# A nanobody against a phosphohydrolase, residue by residue

A lone tryptophan marked the binding site on this phosphohydrolase from Pseudomonadota. It lay between a loop bearing acidic side chains and a helix bearing lysine and arginines.

Target sequence: MLELITPTQNILPSFAERLEIFRHQAAGLACIRRWNGACEVTVAQHCVQACDLASSQAAGYALIHDIEEFDTGDIITPVKNTLRRLGVWQRFETEIVLPIRRHFTLLAGLDWPWPQAVLHEVHEIDQRLKATEYRDCVDPSLVRLSAGDLAKPFDEYMLPWSATKAERVFMDRARRVLPALGGCDAG

Starting nanobody: QVQLVETGGGLVQPGGSLRLSCTASGFTFSDYSMNWVRQAPGKGLEWLSRIIGDGGMIKYADSVKGRFTISRDNAKNTLYLQMNSLQPDDTAVYFCARGREPGGGYNNELASWGQGTQVTVSS

The predicted pose of the binder on its target:
Amino acid sequence: MLELITPTQNILPSFAERLEIFRHQAAGLACIRRWNGACEVTVAQHCVQACDLASSQAAGYALIHDIEEFDTGDIITPVKNTLRRLGVWQRFETEIVLPIRRHFTLLAGLDWPWPQAVLHEVHEIDQRLKATEYRDCVDPSLVRLSAGDLAKPFDEYMLPWSATKAERVFMDRARRVLPALGGCDAG
Amino acid sequence: QVQLVETGGGLVQPGGSLRLSCTASGFTFSDYSMNWVRQAPGKGLEWLSRIIGDGGMIKYADSVKGRFTISRDNAKNTLYLQMNSLQPDDTAVYFCARGREPGGGYNNELASWGQGTQVTVSS
């Protein structure tokens, strides 16, 4: 039985333990396909691409912005909208999504809560990546999502990676943009 | 110092192929979008392609789409352009160029350039 994480722990993992924690997350996120499996892009690749599109201030946050999907899976918009209509999404977010995000934010050596400018930037990038994934990488025969509510996609065409590449590149970025993993702001 | 050095140009017959390389130094290569641009004799600059990060997001100009392939090896700090089905009007000096700032797909002024490599497509 998968146990949901309650990230109020007082443990201060070593550098090596943090690397292994993030490697484990990267491996799992690389096995989760976006759009409930209708897209060959993995959550790991999505996170890396968000990181690469972000300003230097937001890059580390963008890399981990969907890290809770290791535990929840990729929850597609129609399911989220149904949970909102049923009045339960905010509680799911408060009790599951945000505690996991906080836990990994702190493990990464980033600030919690996220700065408002970062929240805004990551949200915009995420919405545009979702639209880009839909345009380039989603089999429309497998998706019931209305395209009318999508943001403007990026101009660049998206090419899916293998799970092995997505995991490797995620960890390469983690080592460079997450302060607790030795990352720095390269100028 | 930011440095970009193109190699791999030369003379090729119509229908032929060439692979250009651009070796980068003086900056964190993987943080920047990278671009190929060319200048034909007596003409202005023509942007050809951009690649972001580790190659998950790529754009081509219509004039080269389907014939040219951009790629990069971030471990070797090297950008590539595979050019197939070359024709005489592909004759140009080819430059690699880096965006002005790290990150993002909204950009971007091309701010750092190589010296270029000559490609000549002729019988």
């Amino acid at each position: 039985m998968l146990e949901l994480i309650t990230p109020t722990q007082n443990i201060l993992p070593s550098f090596a333990e943090r690397l292994e924690i993030f490697r484990h997350q990267a491996a799992g996120l690389a096995c989760i396909r976006r759009w409930n499996g209708a897209c060959e892009v993995t959550v790991a690749q999505h996170c890396v691409q968000a990181c690469d599109l972000a300003s230097s201030q937001a890059a580390g946050y963008a890399l981990i912005h969907d890290i809770e999907e290791f535990d929840t899976g990729d929850i597609i918009t129609p399911v989220k909208n149904t949970l909102r209509r049923l009045g339960v999404w905010q509680r799911f977010e408060t009790e599951i999504v945000l505690p996991i995000r906080r836990h990994f934010t702190l493990l990464a050596g980033l600030d919690w809560p996220w700065p408002q400018a970062v929240l805004h930037e990551v949200h915009e990038i995420d919405q545009r990546l979702k639209a880009t994934e839909y345009r380039d990488c989603v089999d429309p025969s497998l998706v019931r999502l209305s395209a009318g509510d999508l943001a403007k996609p990026f101009d660049e065409y998206m090419l899916p990676w293998s799970a092995t590449k997505a995991e490797r590149v995620f960890m390469d970025r983690a080592r460079r943009v997450l302060p607790a993993l030795g990352g720095c702001d390269a100028g | 110092q930011v440095q970009l050095v193109e190699t791999g140009g030369g003379l090729v017959q119509p229908g032929g192929s060439l692979r250009l390389s651009c070796t980068a130094s003086g900056f964190t290569f993987s943080d920047y979008s990278m671009n190929w641009v060319r200048q034909a004799p007596g003409k202005g600059l023509e942007w050809l392609s951009r690649i972001i990060g580790d190659g998950g997001m790529i754009k081509y100009a219509d004039s080269v789409k389907g014939r040219f392939t951009i790629s990069r090896d971030n471990a070797k700090n090297t950008l590539y352009l595979q050019m197939n089905s070359l024709q005489p009007d592909d004759t140009a000096v080819y430059f690699c160029a880096r965006g002005r700032e790290p990150g993002g797909g909204y950009n971007n002024e091309l701010a750092s350039w190589g010296q270029g490599t000559q490609v000549t497509v002729s019988s």

Structures and outcomes alike were computed, so a prediction rather than an assay settled each comparison. Numbering is sequential along each chain and follows no antibody scheme. Each variant was made from, and judged against, the best design so far, the incumbent.

At the start, the binder's CDR2 ran along the target loop, with Gly56 and Ile58 hydrogen-bonded, main chain to main chain, to target Leu159 and Tyr157. Between them, binder Met57 nestled among target Gln49, Leu53, Leu129, Phe154, Glu156 and Met158. Binder Arg50 and Lys59 formed salt bridges with target Glu156 and Asp155, respectively, and binder Asp54 rested against the tryptophan, Trp161.

## CDR2 and its flanks

The first variant, Gly56Ser + Tyr106Asp, was predicted to bind far worse. Gly56 had bonded to target Leu159, and Tyr106 in CDR3 had leaned on target Arg128. The variant could not be placed reliably, leaving no new contacts to read. Crowding at the backbone pairing or loss of the aromatic ring could each have been responsible.

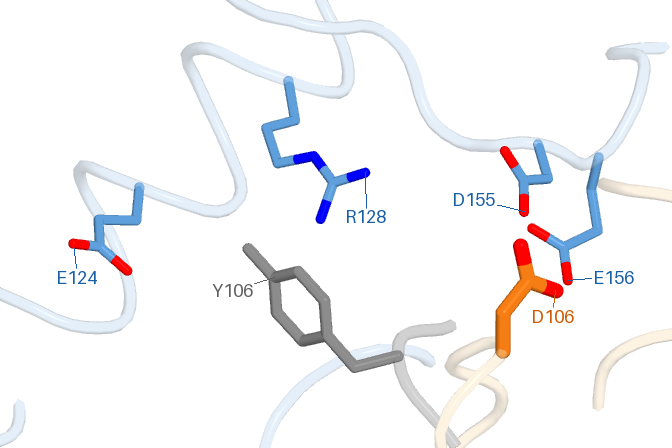
Tyr106Asp laid onto the incumbent's pose, with the old side chain in gray, the new in orange, and target Glu124, Arg128, Asp155 and Glu156 in blue. Each close-up shows one of several predicted models, with close polar atoms joined by dashes; some don't hold up in repeat predictions, and the text doesn't count them.

Computed binding fell steeply with Ile52Val + Gly56Phe, and no dependable complex emerged. Valine shortened a side chain that had touched target Leu53 and Glu156, while phenylalanine put a ring where the backbones met. A clash there was plausible, but the two mutations could not be separated.

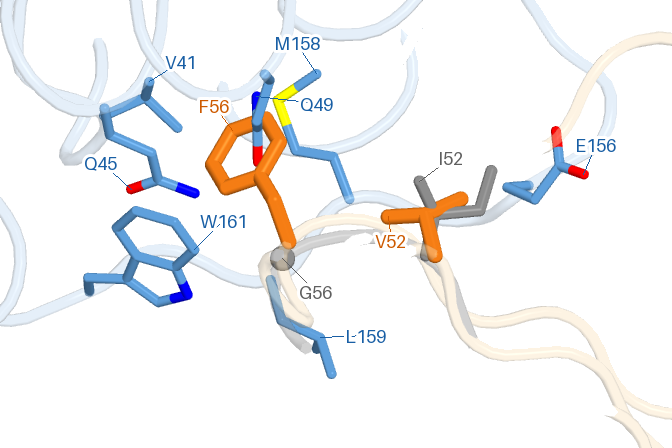
Ile52Val + Gly56Phe overlaid on the incumbent's pose, near target Gln45, Gln49, Glu156 and Leu159.

Ser30Gly + Met57Phe was expected to hurt badly. Glycine removed the CDR1 hydroxyl that had bonded to target Arg176, and a rigid ring replaced the flexible methionine beside target Leu53, Leu129 and Phe154. The ring may not have fitted that hollow, though the model was too uncertain to show it.

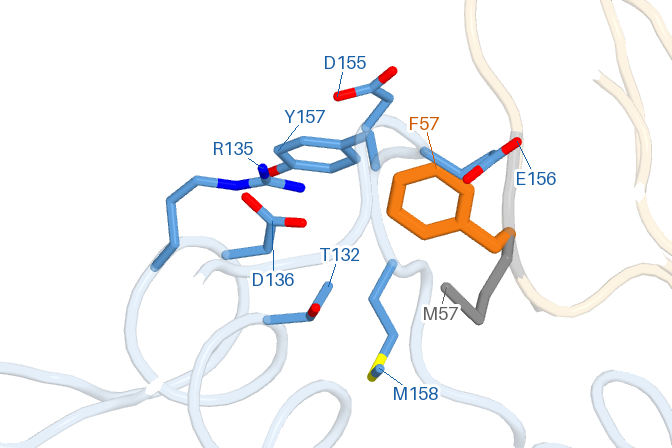
Met57Phe superposed on the incumbent's pose, with target Thr132, Glu156, Tyr157 and Met158.

Asp31Lys + Arg50Tyr was predicted to weaken binding greatly and gave no trustworthy pose. Asp31 in CDR1 had made no lasting contact, whereas Arg50 had paired with target Glu156. Losing that charge pair was the simplest explanation, although a lysine near the target's arginines might also have been repelled.

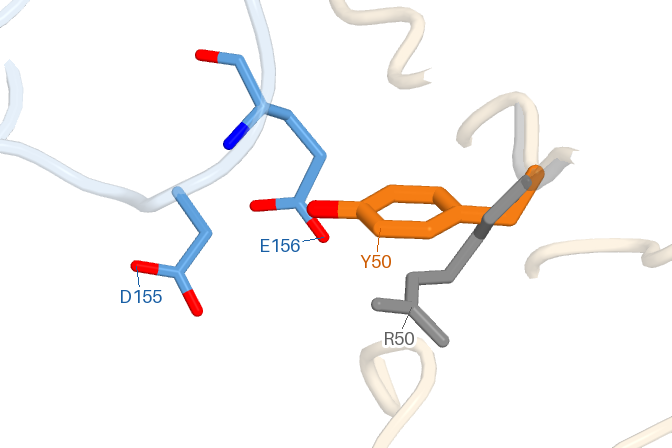
Arg50Tyr laid onto the incumbent's pose, beside target Asp155 and Glu156.

With Ser30Asp + Arg50His, computed binding again dropped a long way. Aspartate might in principle have turned the hydrogen bond to target Arg176 into a salt bridge, but there was no reliable structure to check. Histidine, shorter than arginine and mostly neutral, was probably a poor partner for target Glu156.

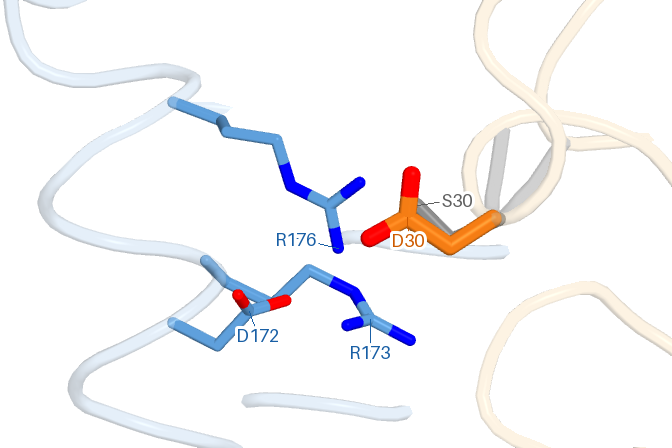
Ser30Asp overlaid on the incumbent's pose, with target Asp172, Arg173 and Arg176.

The variant Asp54Gln + Gly56Tyr was predicted to bind much worse. Asp54 had lain against target Trp161 and Val169, made a backbone hydrogen bond with Lys165 and paired with Arg173. Glutamine gave up the charge and tyrosine added bulk at the backbone pairing, and either might explain why the binder found no settled position.

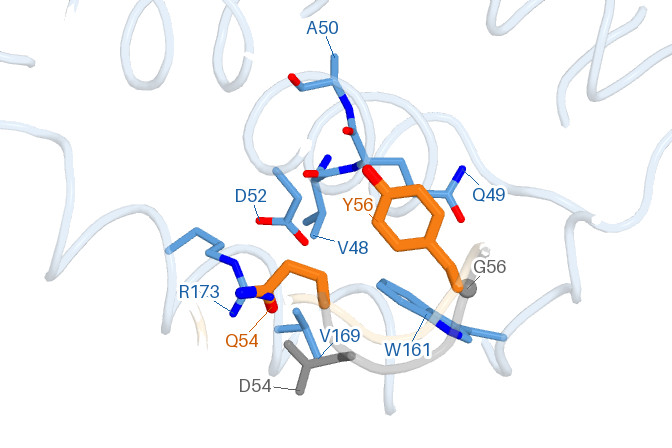
Asp54Gln + Gly56Tyr superposed on the incumbent's pose, among target Gln49, Asp52, Trp161, Val169 and Arg173.

Ile52Leu + Tyr106Pro sent computed binding sharply down and left the docking uncertain. Leucine kept the hydrophobic character next to target Leu53 but moved the branch point. Proline removed the ring that had met target Arg128 and may also have bent CDR3 out of shape.

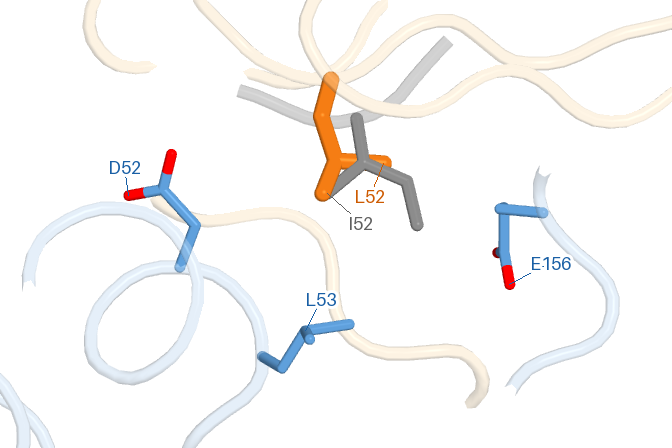
Ile52Leu with target Asp52, Leu53 and Glu156.

A large loss of binding was predicted for Thr28Gln + Ile52Tyr. Thr28 in CDR1 had only grazed target Arg176, so suspicion fell more naturally on the tyrosine, which had to fit a ring and a hydroxyl near target Leu53 and Glu156. Without a credible complex, that remained a guess.

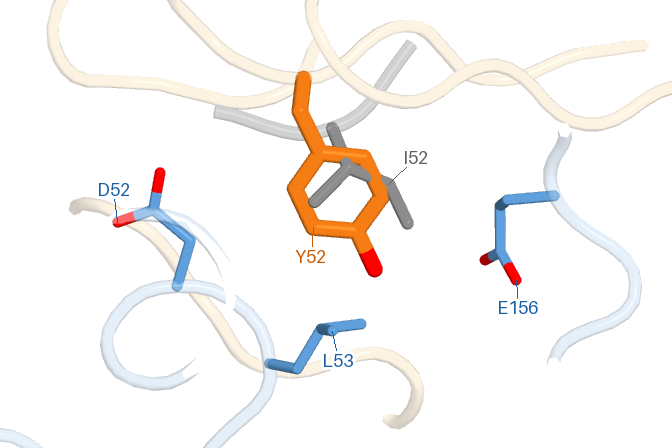
Ile52Tyr beside target Asp52, Leu53 and Glu156.

Thr28Gln + Gly56His was likewise expected to hurt severely, with no clear placement. Like serine, phenylalanine and tyrosine before it, histidine may have obstructed the close approach to target Leu159. Thr28Gln was shared with the previous variant, however, and could not be cleared.

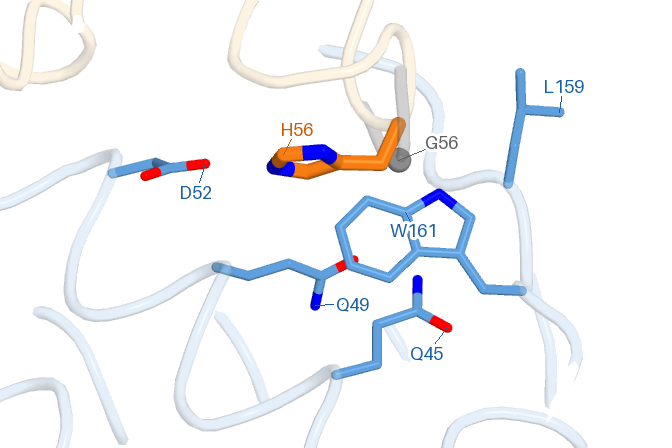
Gly56His with target Gln45, Gln49, Asp52, Leu159 and Trp161.

## CDR3 and the tryptophan patch

The single mutation Gly103Tyr was predicted to strengthen binding, and this variant became the incumbent. The CDR3 glycine had merely brushed target Asp52, Leu53 and Ala54, whereas the tyrosine reached target Ala59 and Val177. Covering those small nonpolar side chains with a ring probably accounted for the gain.

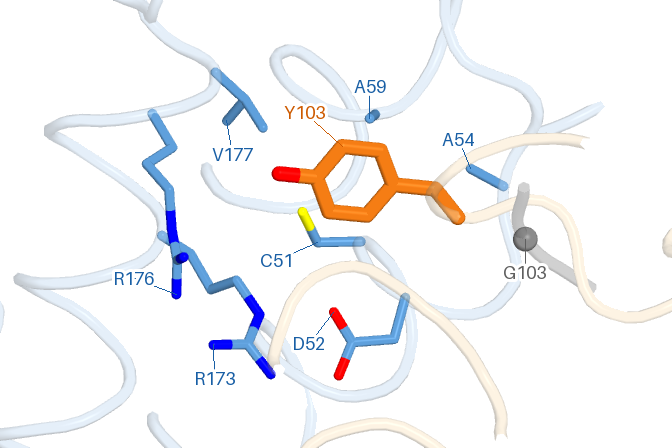
Gly103Tyr among target Asp52, Ala54, Ala59, Arg176 and Val177.

Computed binding went up with Asp54Glu + Tyr106Gln, and both mutations were carried forward alongside Tyr103. Glu54 kept the contacts with target Trp161, Val169 and Lys165, but lost the salt bridge to Arg173 and came near the like-charged Asp172. Tyr106 had no persistent partner in the incumbent, while Gln106 settled against target Phe154. Binder Ser30 also gained a backbone hydrogen bond with target Arg173. The new contacts may have outweighed the less favorable charges, but neither mutation could be credited alone.

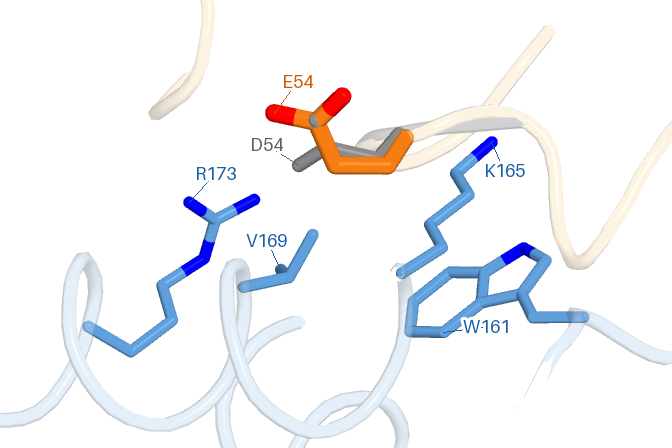
Asp54Glu with target Trp161, Lys165, Val169 and Arg173.

Gly53Met + Gly55Tyr was predicted to bind far worse than this new incumbent. In CDR2, Gly53 had skimmed target Asp52 and Arg173, and Gly55 had skimmed target Leu159 and Trp161. No convincing pose survived, suggesting that the turn needed the small size or backbone freedom of at least one of these glycines.

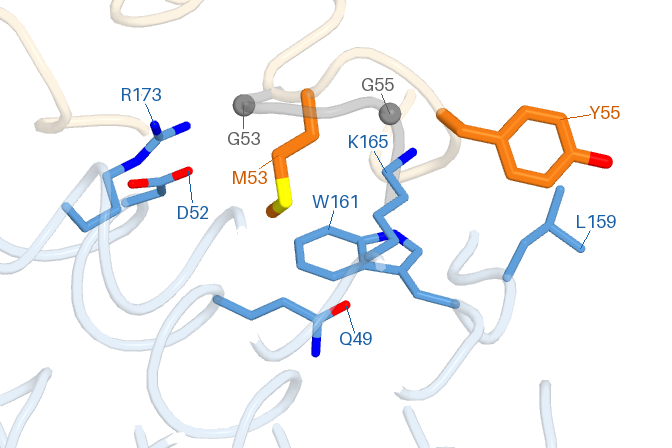
Gly53Met + Gly55Tyr near target Asp52, Leu159, Trp161 and Arg173.

For Lys59Asn + Gly104Trp, computed binding went down heavily. Asn59 still touched target Asp155 and Glu156 but could not make the salt bridge to Asp155. Trp104 lay against target Ala54 and Ser55, where glycine had made only glancing contact. Meanwhile binder Thr28 and Ser30 lost their hold on target Arg176 and Arg173. The missing charge, a shift forced by the bulky ring, or both could have done the damage.

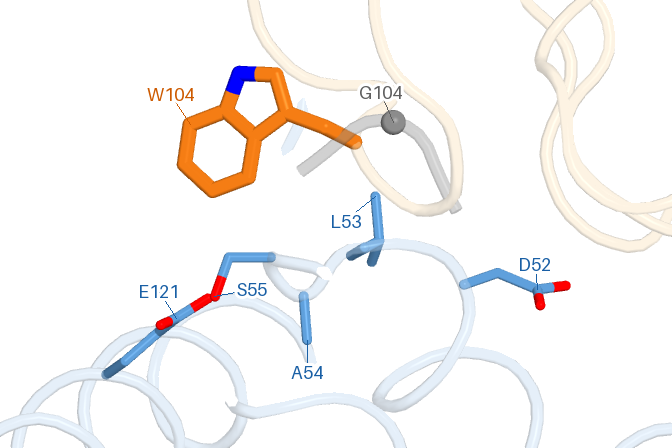
Gly104Trp with target Asp52, Leu53, Ala54, Ser55 and Glu121.

## Around target Leu53 and the paired backbones

Ile52Phe + Tyr103Gly was predicted to bind better and took over as incumbent. Ile52 had by then touched only target Glu156, whereas Phe52 spread across target Asp52, Leu53 and Glu156. Restoring Gly103 surrendered the contacts with target Ala59 and Val177, and binder Thr28 left Arg176. In return, binder Asp31 paired with target Arg173, and Glu54 gained a backbone hydrogen bond with target Trp161 and packing against Lys165.

The phenyl ring plausibly filled the space better, although it was never tested alone. Its contrast with the earlier tyrosine might have reflected the hydroxyl, the accompanying mutation or the changed background.

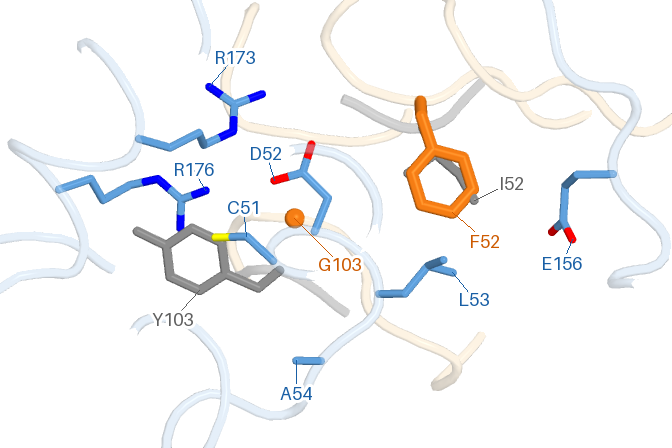
Ile52Phe + Tyr103Gly with target Asp52, Leu53, Glu156, Arg173 and Arg176.

On its own, Met57Lys was predicted to weaken binding drastically. Methionine had been enclosed by target Gln49, Leu53, Leu129, Phe154 and Glu156, and with lysine the binder could no longer be positioned with confidence. Since lysine is similarly long and flexible, the likely cost was burying a charge in a largely nonpolar hollow, even with an acid nearby.

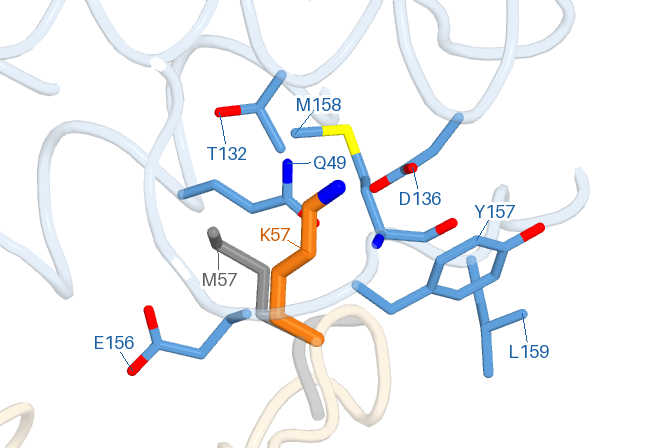
Met57Lys laid onto the incumbent's pose, among target Gln49, Thr132, Asp136, Glu156 and Met158.

Gly56Tyr + Met57Thr was expected to hurt greatly and yielded no reliable arrangement. Tyrosine added bulk at the bond to target Leu159, and the short, branched threonine probably left much of the methionine's hollow empty. Either could have sufficed.

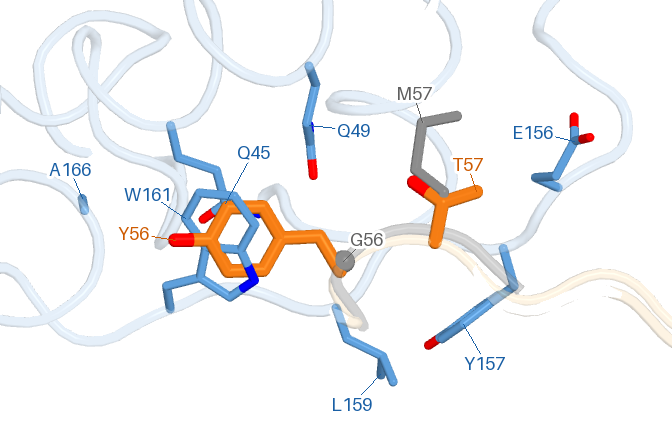
Gly56Tyr + Met57Thr overlaid on the incumbent's pose, with target Gln49, Glu156, Tyr157, Leu159 and Trp161.

Ile58Tyr + Gly103Gln was predicted to bind worse, though less dramatically. Tyr58 kept the main-chain bond to target Tyr157 and added packing against it, Gln103 reached target Ser56, and Met57 regained target Met158. However, binder Asp31 lost its salt bridge to target Arg173, Phe52 parted from target Asp52, and Pro102 from target Arg176. The added contacts apparently did not repay those losses.

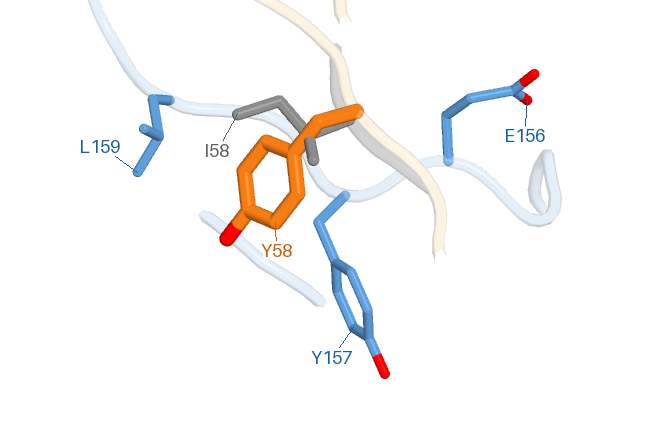
Ile58Tyr beside target Glu156, Tyr157 and Leu159.

## The whole interface

The best design was the incumbent established by Ile52Phe + Tyr103Gly. It differed from the start by Ile52Phe + Asp54Glu + Tyr106Gln and was predicted to bind far better, with a confidently modelled interface.

Final nanobody: QVQLVETGGGLVQPGGSLRLSCTASGFTFSDYSMNWVRQAPGKGLEWLSRIFGEGGMIKYADSVKGRFTISRDNAKNTLYLQMNSLQPDDTAVYFCARGREPGGGQNNELASWGQGTQVTVSS

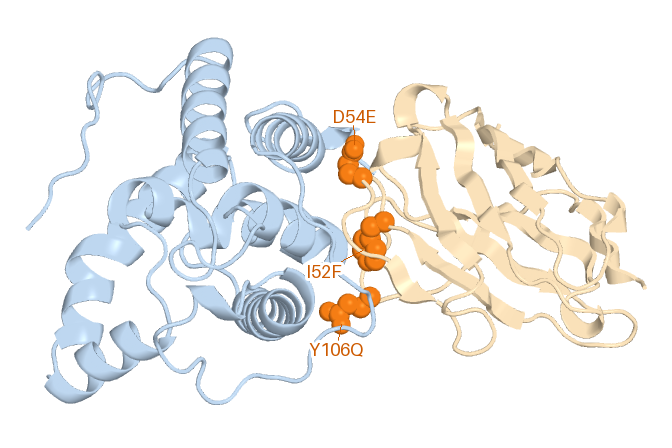
The final complex, with the target in pale blue, the binder in pale orange and the side chains that differ from the start as orange spheres.

The predictions favored an interface carried by CDR2, with binder positions 56 and 58 paired to the backbone of target Leu159 and Tyr157. They favored glycine at 56, a flexible, uncharged methionine at 57, and the positive Arg50 and Lys59 opposite target Glu156 and Asp155. Around that core, the preferred combination put phenylalanine at 52 over target Leu53 and an acid at 54 against Trp161, where the final glutamate also formed a salt bridge with Lys165.

At the edges, the favored design paired binder Asp31 with target Arg173 and Arg176 and rested Pro102 on Arg176. Binder Gly105 and Gln106 bonded to the backbone of target Asp52 and Leu53, with the glutamine also touching Phe154. Position 103 accepted tyrosine or glycine, depending on context.

The clearest thing to avoid was lysine at 57. On the weaker evidence of paired mutations, the predictions also disfavored the other replacements tried for Met57, a side chain at 56, bulk at 53 and 55 together, and loss of the positive charge at 50 or 59.